# Refining a nanobody against an archaeal RNA-binding protein

The target is an RNA-binding protein from Archaea, possibly a single domain of it.

Target sequence: MRGARKMRIARRMASQSPTIRIGKAGITQGLVDEVSKQLDKRRVVKLRVLKSFLAEKTVEDVAADLARKTGSTLVEVRGHTFVLYRRRRLARRSK

Starting nanobody, numbered sequentially along the chain: QVQLQESGGGLVQPGGSLRLSCAASGTTISNRAMGWYRQAPGKERELVASIYSLDQTRYAESVEGRFTISRDNVKNTLYLQMNSLKPEDTAMYYCRDYTTQSWGQGTQVTVSS

The two are predicted to dock like this:
């Protein structure tokens, strides 16, 4: 069931332009916050890693690091793009 | 923490087959992004194959059609099936967990007549 939802999301995102780009500054706290906001809103985000950042790192390196920092799941990698997914977090209790 | 242990390497003739195993402990590997890398003497470590959270796979062009990455969630083990081996596949092969950035110790594959 979760696999089917993730697959449907991945297929949809494969046909769309990346919403966030990762450049020379790399994975900053501001980027992590922006990605988390997108995941909260849409549960899925597609990112492109600009060539300038890939000089020292692979797309897999970047995607894994960002997934860890956002608590999300790496769903797919295509070329220099990747898709992260995060289930909607439960509303904060008693807050 | 995550510990990865590779096995299954060895000496094989060109055209032969091997299956590498990467036993994981300290976490379950289901839905984890993981990969196989290799390093030949005097060369940089290079990506061979990756598997992502929904079991989508990606391969280096040099191995596509010959190698298959897979996992067994019950045995908590990542595999690399290597068919039609060539001398240029000779390398130390490493398992990697992308989430923790952990690496195994490596297993040697030697393809020689």
């Amino acid at each position: 069931m979760r696999g089917a939802r993730k697959m449907r999301i991945a297929r949809r995102m494969a046909s769309q332009s990346p919403t966030i780009r990762i450049g020379k500054a790399g994975i900053t706290q501001g980027l992590v916050d922006e990605v988390s906001k997108q995941l909260d809103k849409r549960r899925v985000v597609k990112l492109r890693v600009l060539k300038s950042f890939l000089a020292e790192k692979t797309v897999e390196d970047v995607a894994a690091d960002l997934a860890r920092k956002t608590g999300s799941t790496l769903v797919e990698v295509r070329g220099h793009t990747f898709v992260l997914y995060r289930r909607r977090r439960l509303a904060r209790r008693s807050k | 923490q995550v510990q990865l242990q590779e096995s299954g390497g060895g000496l094989v003739q060109p055209g032969g087959s091997l299956r590498l195993s990467c036993a994981a402990s300290g976490t379950t590997i289901s839905n984890r992004a993981m990969g196989w890398y290799r390093q030949a003497p005097g060369k940089e470590r290079e990506l061979v194959a990756s598997i992502y959270s929904l079991d989508q796979t990606r391969y280096a062009e040099s191995v596509e059609g010959r190698f298959t990455i897979s996992r067994d969630n019950v045995k908590n083990t990542l595999y690399l099936q290597m068919n039609s081996l060539k001398p240029e596949d000779t390398a130390m092969y490493y398992c990697r967990d992308y989430t923790t950035q952990s690496w195994g110790q490596g297993t040697q594959v030697t393809v020689s007549s």

Every structure and binding effect described here is a computational prediction, not a measurement.

## Trial 1: Positions 96 and 98

With R96->V and Y98->L in CDR3, the nanobody ranks about the same, so the starting design remains the incumbent. Valine gives up arginine's salt bridge to target D61. Tyrosine lay against target E60 and A64, whereas leucine only grazes A64. The pose shifts, and new contacts, including binder L54 with target A10 and V75, may offset these losses.

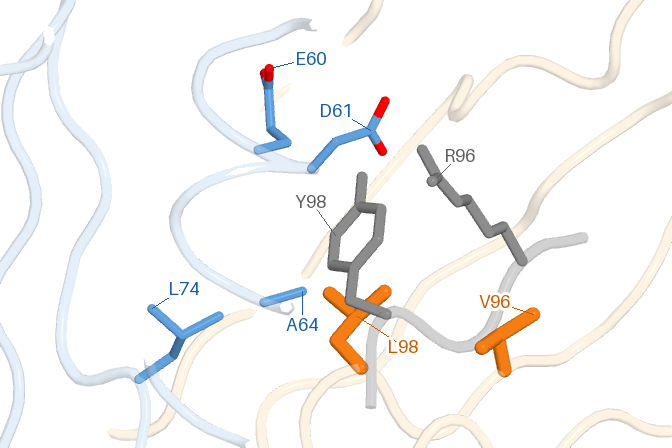
R96->V and Y98->L near target E60, D61 and A64, with old side chains gray, new ones orange and target residues blue. Throughout, dashed lines are the polar contacts of just the one model drawn; some don't hold up in repeat predictions, and the text doesn't count them.

## Trial 2: Positions 53 and 54

The CDR2 mutations S53->Q and L54->Q rank worse. Serine lightly brushed target L74 and V75, and leucine rested on target M7. The variant has no reliable pose, but two polar glutamines plausibly suit these greasy neighbors poorly.

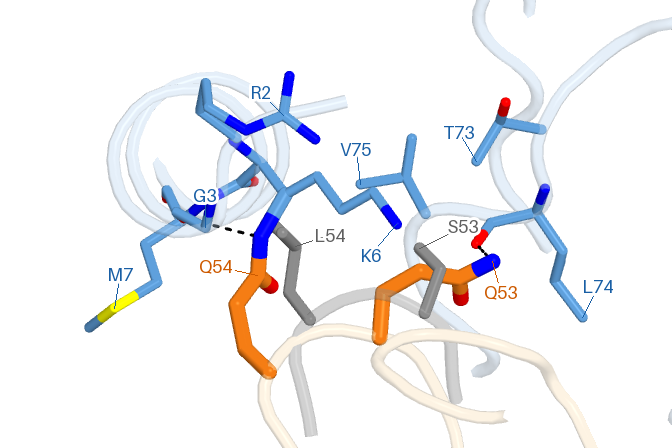
S53->Q and L54->Q with target M7, L74 and V75.

## Trial 3: Positions 31 and 54

Combining N31->E in CDR1 with L54->W increases predicted affinity, making this the new incumbent. Position 31, previously without a stable contact, forms a salt bridge with target R2. Tryptophan trades leucine's contact with M7 for target K6, I9, V75 and Y85, its broad ring spanning helix and strands. Either mutation could be responsible for the gain.

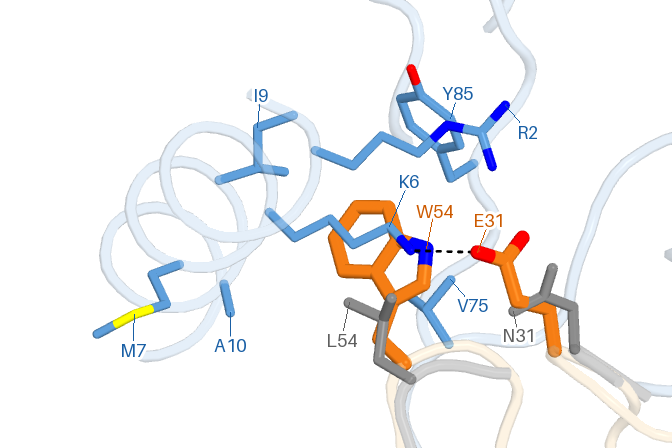
N31->E and L54->W with target R2, K6, I9, V75 and Y85.

## Trial 4: Positions 33 and 53

A33->I in CDR1 and S53->G are predicted to strengthen binding, and both carry forward. Alanine touched only target L74, while the larger isoleucine also reaches helical E60 and A64. Glycine sheds serine's other contacts but keeps the backbone-to-backbone hydrogen bond with L74. Next door, binder Y52 exchanges its hydrogen bond to target E60 for one to the V77 backbone. Removing a side chain may help CDR2 settle along the strand.

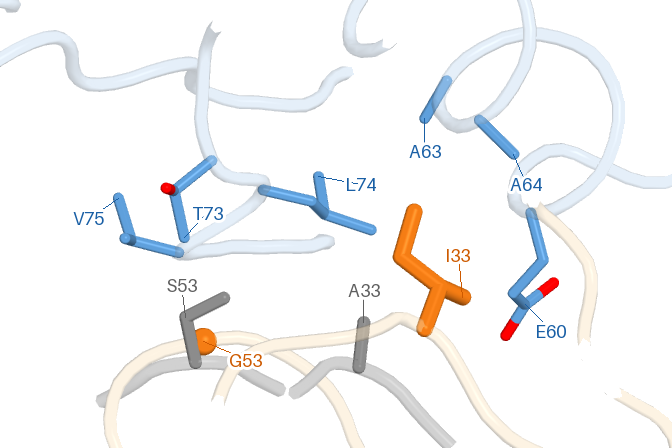
A33->I and S53->G beside target E60, A64, L74 and V75.

## Trial 5: Positions 52 and 96

Y52->E with R96->P ranks far worse, and no convincing pose emerges. Tyrosine covered the target strand from L74 to V77, and arginine paired with target D61. Glutamate probably sits badly near the acidic target residues E60 and E76, while proline may distort CDR3.

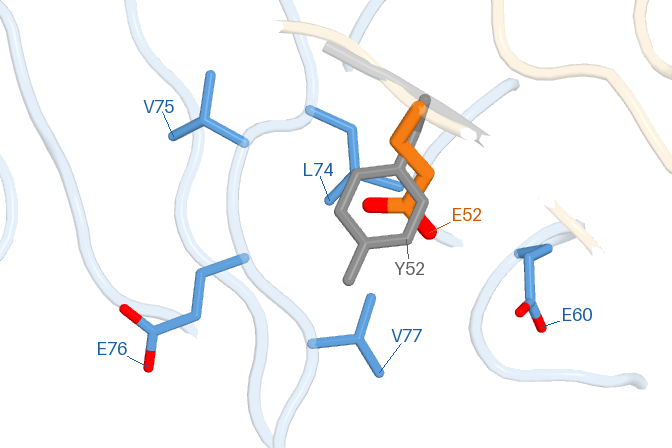
Y52->E laid onto the incumbent's pose, near target E60 and L74 to V77.

## Trial 6: Positions 33 and 53

Predicted affinity decreases sharply with I33->F and G53->M. Phenylalanine meets the same target residues as isoleucine. Methionine reaches target T73, V75 and Y85, but glycine's backbone bond to L74 disappears, as does binder S50's hydrogen bond to target E60. The added bulk seems to cost polar anchors that extra packing cannot replace.

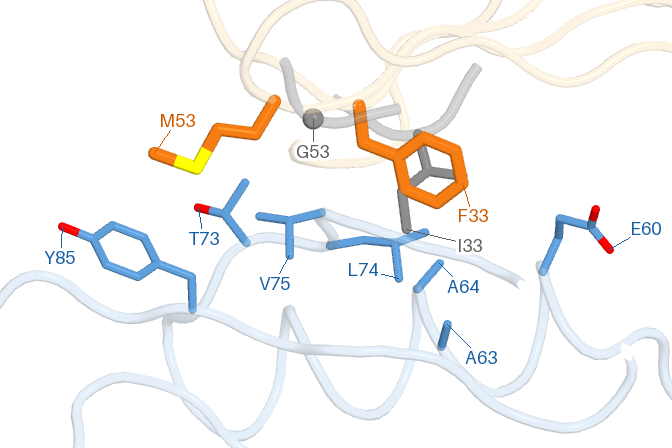
I33->F and G53->M among target E60, A64, T73, L74, V75 and Y85.

## Trial 7: Positions 31 and 52

The pair E31->A and Y52->L is far inferior by the score. Glutamate only skims target T73 in the incumbent, so alanine loses little that is visible. Leucine keeps target E76 and V77 but lacks tyrosine's contacts with L74 and V75 and its hydrogen bond. Binder G53 also loses its bond to L74, suggesting that tyrosine helps seat the whole loop.

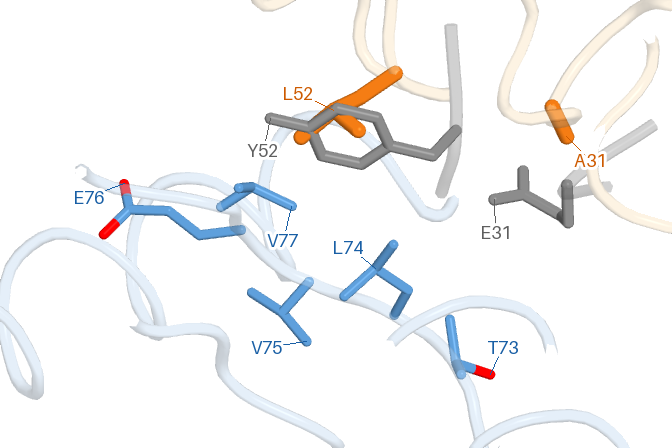
E31->A and Y52->L along target T73 to V77.

## Trial 8: Positions 56 and 98

Q56->Y in CDR2 and Y98->K together are predicted to weaken binding greatly. Glutamine touched target M7, and tyrosine lay across target E60, D61 and A64. Lysine might seem a natural partner for those acids, but it lacks a flat packing face. With no dependable pose, the cause stays uncertain.

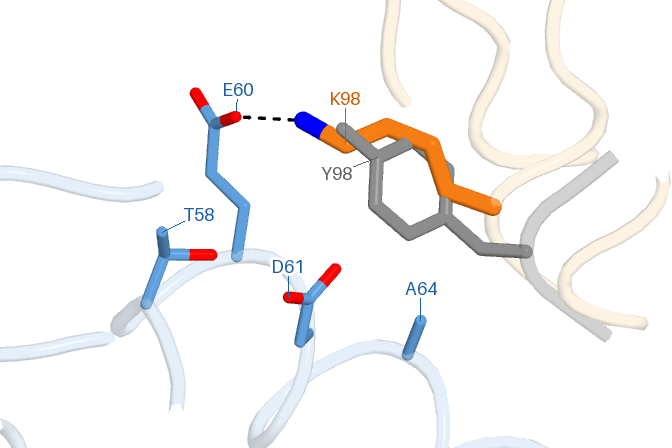
Y98->K near target T58, E60, D61 and A64.

## Trial 9: Positions 52 and 53

The design carrying Y52->H and G53->T ranks far worse. Histidine hydrogen-bonds to target E60 and the V77 backbone but covers less of the strand. Threonine touches target M7 and bonds to the V75 backbone, replacing glycine's link to L74. The pose shifts, pulling binder I33 off target E60 and A64, so the new bonds apparently come with a poorer overall fit.

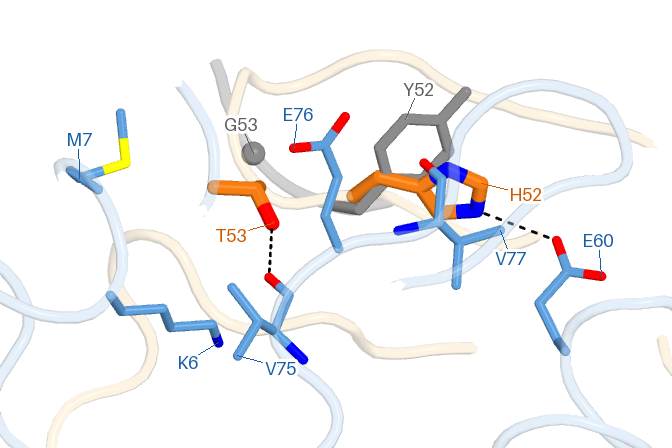
Y52->H and G53->T near target M7, E60, V75 and V77, with the old binder laid onto the new pose.

## Trial 10: Positions 31 and 52

E31->P plus Y52->R brings a steep decrease in predicted affinity, and the complex cannot be modelled with confidence. Glutamate had little contact to lose, though proline could bend CDR1. Flexible, charged arginine is probably a poor substitute for a ring lying over target L74, V75 and V77.

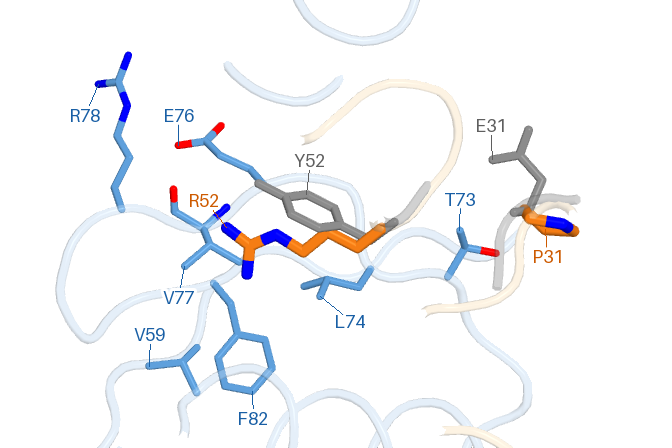
E31->P and Y52->R laid onto the incumbent's pose, near target T73, L74, E76 and V77.

## Trial 11: Positions 98 and 100

With Y98->F and T100->E in CDR3, the design ranks better and becomes the incumbent. Phenylalanine keeps the ring against target E60 and D61 but loses A64, while binder I33 gains target A63. Neither residue at position 100 makes a lasting contact. The tyrosine hydroxyl looks dispensable, but these small changes do not clearly explain the gain.

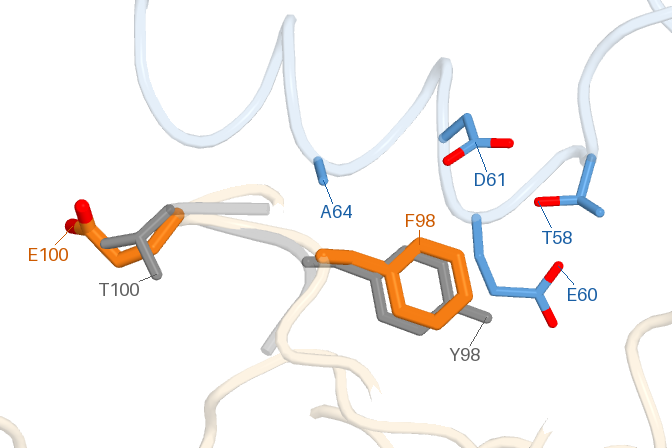
Y98->F and T100->E with target T58, E60, D61 and A64.

## Trial 12: Positions 52 and 99

Y52->H and the CDR3 mutation T99->I are predicted to weaken binding. Isoleucine presses against target A64 and R68, which threonine only brushed. Histidine, however, retains just L74 and V77 of tyrosine's target contacts and drops the hydrogen bond. Binder I33 also leaves target A63 and A64. These losses appear to outweigh even a new salt bridge between binder E31 and target K6.

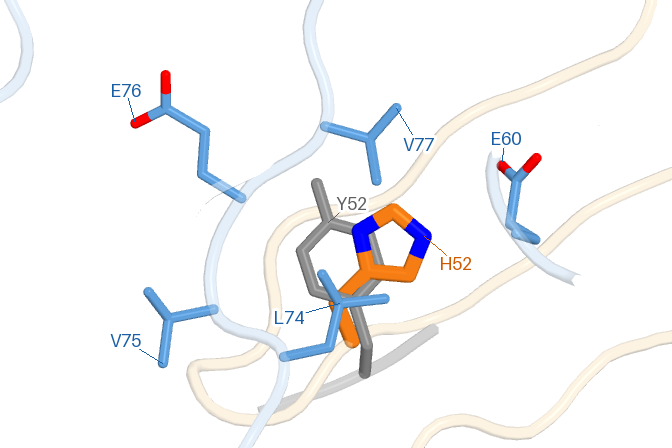
Y52->H beside target E60 and L74 to V77.

## Trial 13: Positions 53 and 54

Making G53->A and W54->Y gives a design that ranks far worse. Glycine bonded to the target L74 backbone, and tryptophan nestled among target K6, M7, A10, V75 and Y85. Neither replacement holds any stable contact. Both mutations look conservative, but an added methyl may crowd the strand, and a smaller ring may underfill the patch.

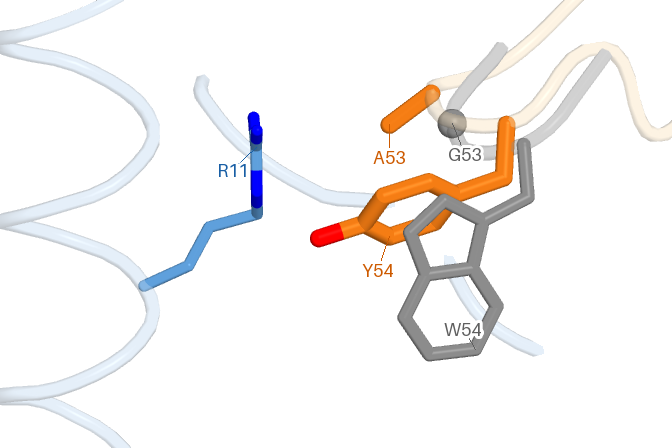
G53->A and W54->Y with target R11, the old binder laid onto the new pose.

## Trial 14: Positions 50 and 54

Predicted affinity decreases heavily when S50->D in CDR2 accompanies W54->Y, and no trustworthy pose is found. Serine hydrogen-bonded to target E60, which aspartate would likely repel. Tryptophan is replaced too, so charge cannot be singled out.

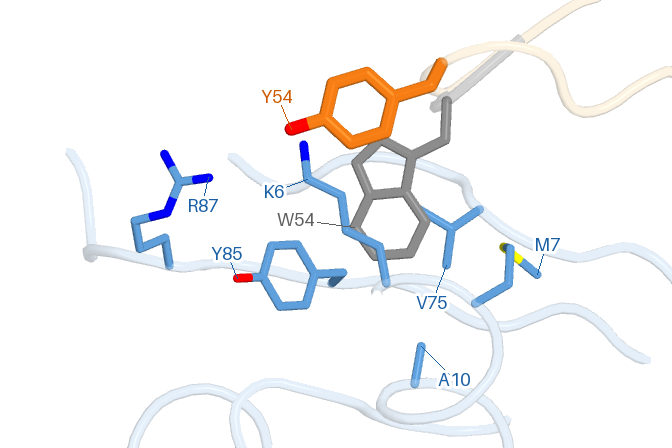
W54->Y laid onto the incumbent's pose, among target K6, M7, A10, V75 and Y85.

## Trial 15: Positions 98 and 99

F98->N with T99->I proves far inferior by the score. Asparagine swaps the ring's packing against target E60 and D61 for a hydrogen bond to D61, while isoleucine again meets target A64 and R68. Binder S50 loses its bond to E60, although Y52 gains one. An exposed hydrogen bond is probably poor compensation for an aromatic face.

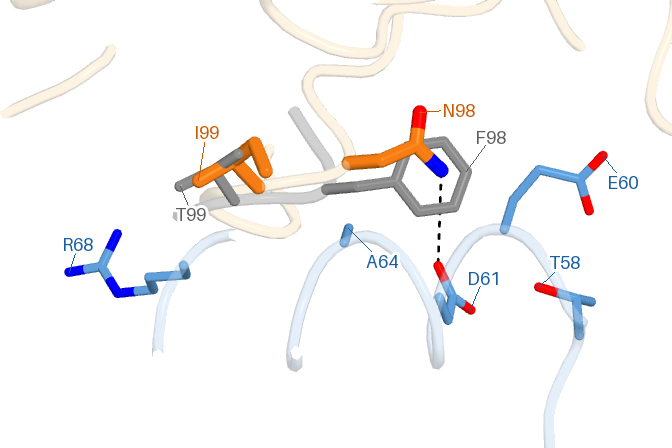
F98->N and T99->I along target E60, D61, A64 and R68.

## Trial 16: Positions 50 and 98

The combination of S50->F and F98->L ranks worse. Phenylalanine at 50 touches target E60 and L74 but cannot make serine's hydrogen bond. Leucine holds E60 and trades target D61 for A64. Binder I33 loses target E60 and A63, and framework L47 loses target T58, hinting that the new ring crowds its neighbors.

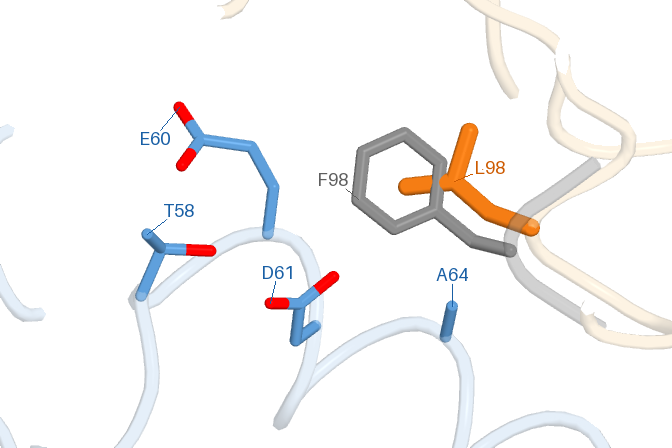
F98->L beside target T58, E60, D61 and A64.

## Trial 17: Positions 50 and 52

S50->Y and Y52->R are predicted to weaken binding severely, leaving no credible pose. Gone are the small serine that bonded to target E60 and the tyrosine that covered the strand. Two bulky replacements so close together may simply not fit.

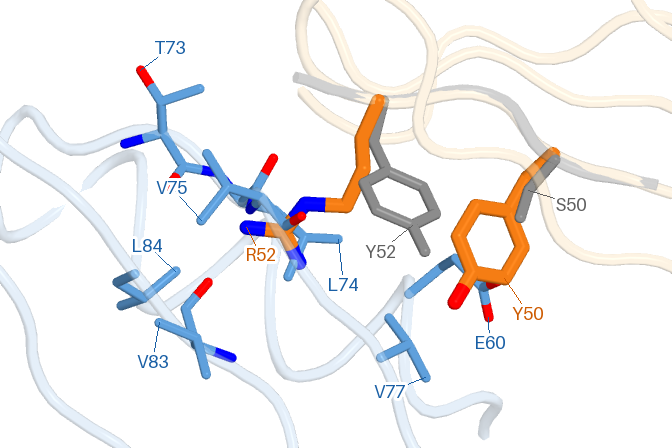
S50->Y and Y52->R laid onto the incumbent's pose, near target E60, L74, V75 and V77.

## The final design

The best design comes from trial 11 and carries N31->E, A33->I, S53->G, L54->W, Y98->F and T100->E. It ranks far better than the start, and its interface is predicted with confidence.

Final sequence: QVQLQESGGGLVQPGGSLRLSCAASGTTISERIMGWYRQAPGKERELVASIYGWDQTRYAESVEGRFTISRDNVKNTLYLQMNSLKPEDTAMYYCRDFTEQSWGQGTQVTVSS

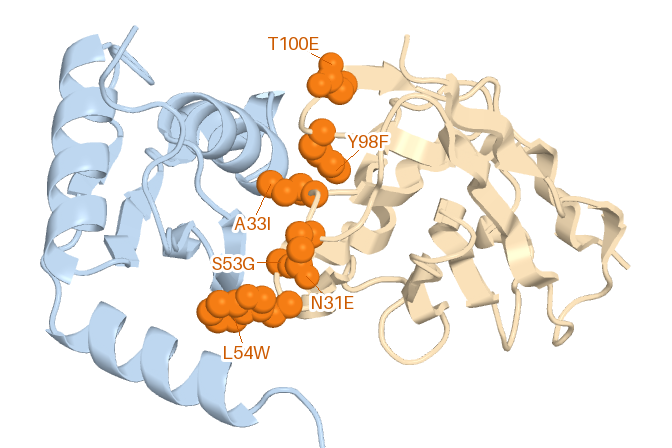
The final complex, with the target pale blue, the binder pale orange and side chains that differ from the start as orange spheres.

## What this target wants

The predictions favor a CDR2 fitted closely to the target's L74 to V77 strand. Binder Y52 supplies a ring and a hydrogen bond to the V77 backbone, G53 bonds to the L74 backbone without adding bulk, and W54 spans target K6, M7, A10, V75 and Y85. Binder Q56 adds contact with M7.

Around target E60, they favor a small hydrogen-bond donor at binder position 50, a salt bridge from R58, a branched hydrophobe at 33 that links the helix to L74, and phenylalanine at 98. Binder R96 pairs with target D61, though trial 1 suggests its loss can be offset. The glutamates at 31 and 100 have no firm role in the final interface.

The predictions argue against replacing Y52 or W54 from here, adding a side chain at 53, putting bulk or negative charge at 50, or using lysine or asparagine at 98. Because the mutations all came in pairs, these preferences are inferred from recurring patterns and contacts, and none is tested in isolation.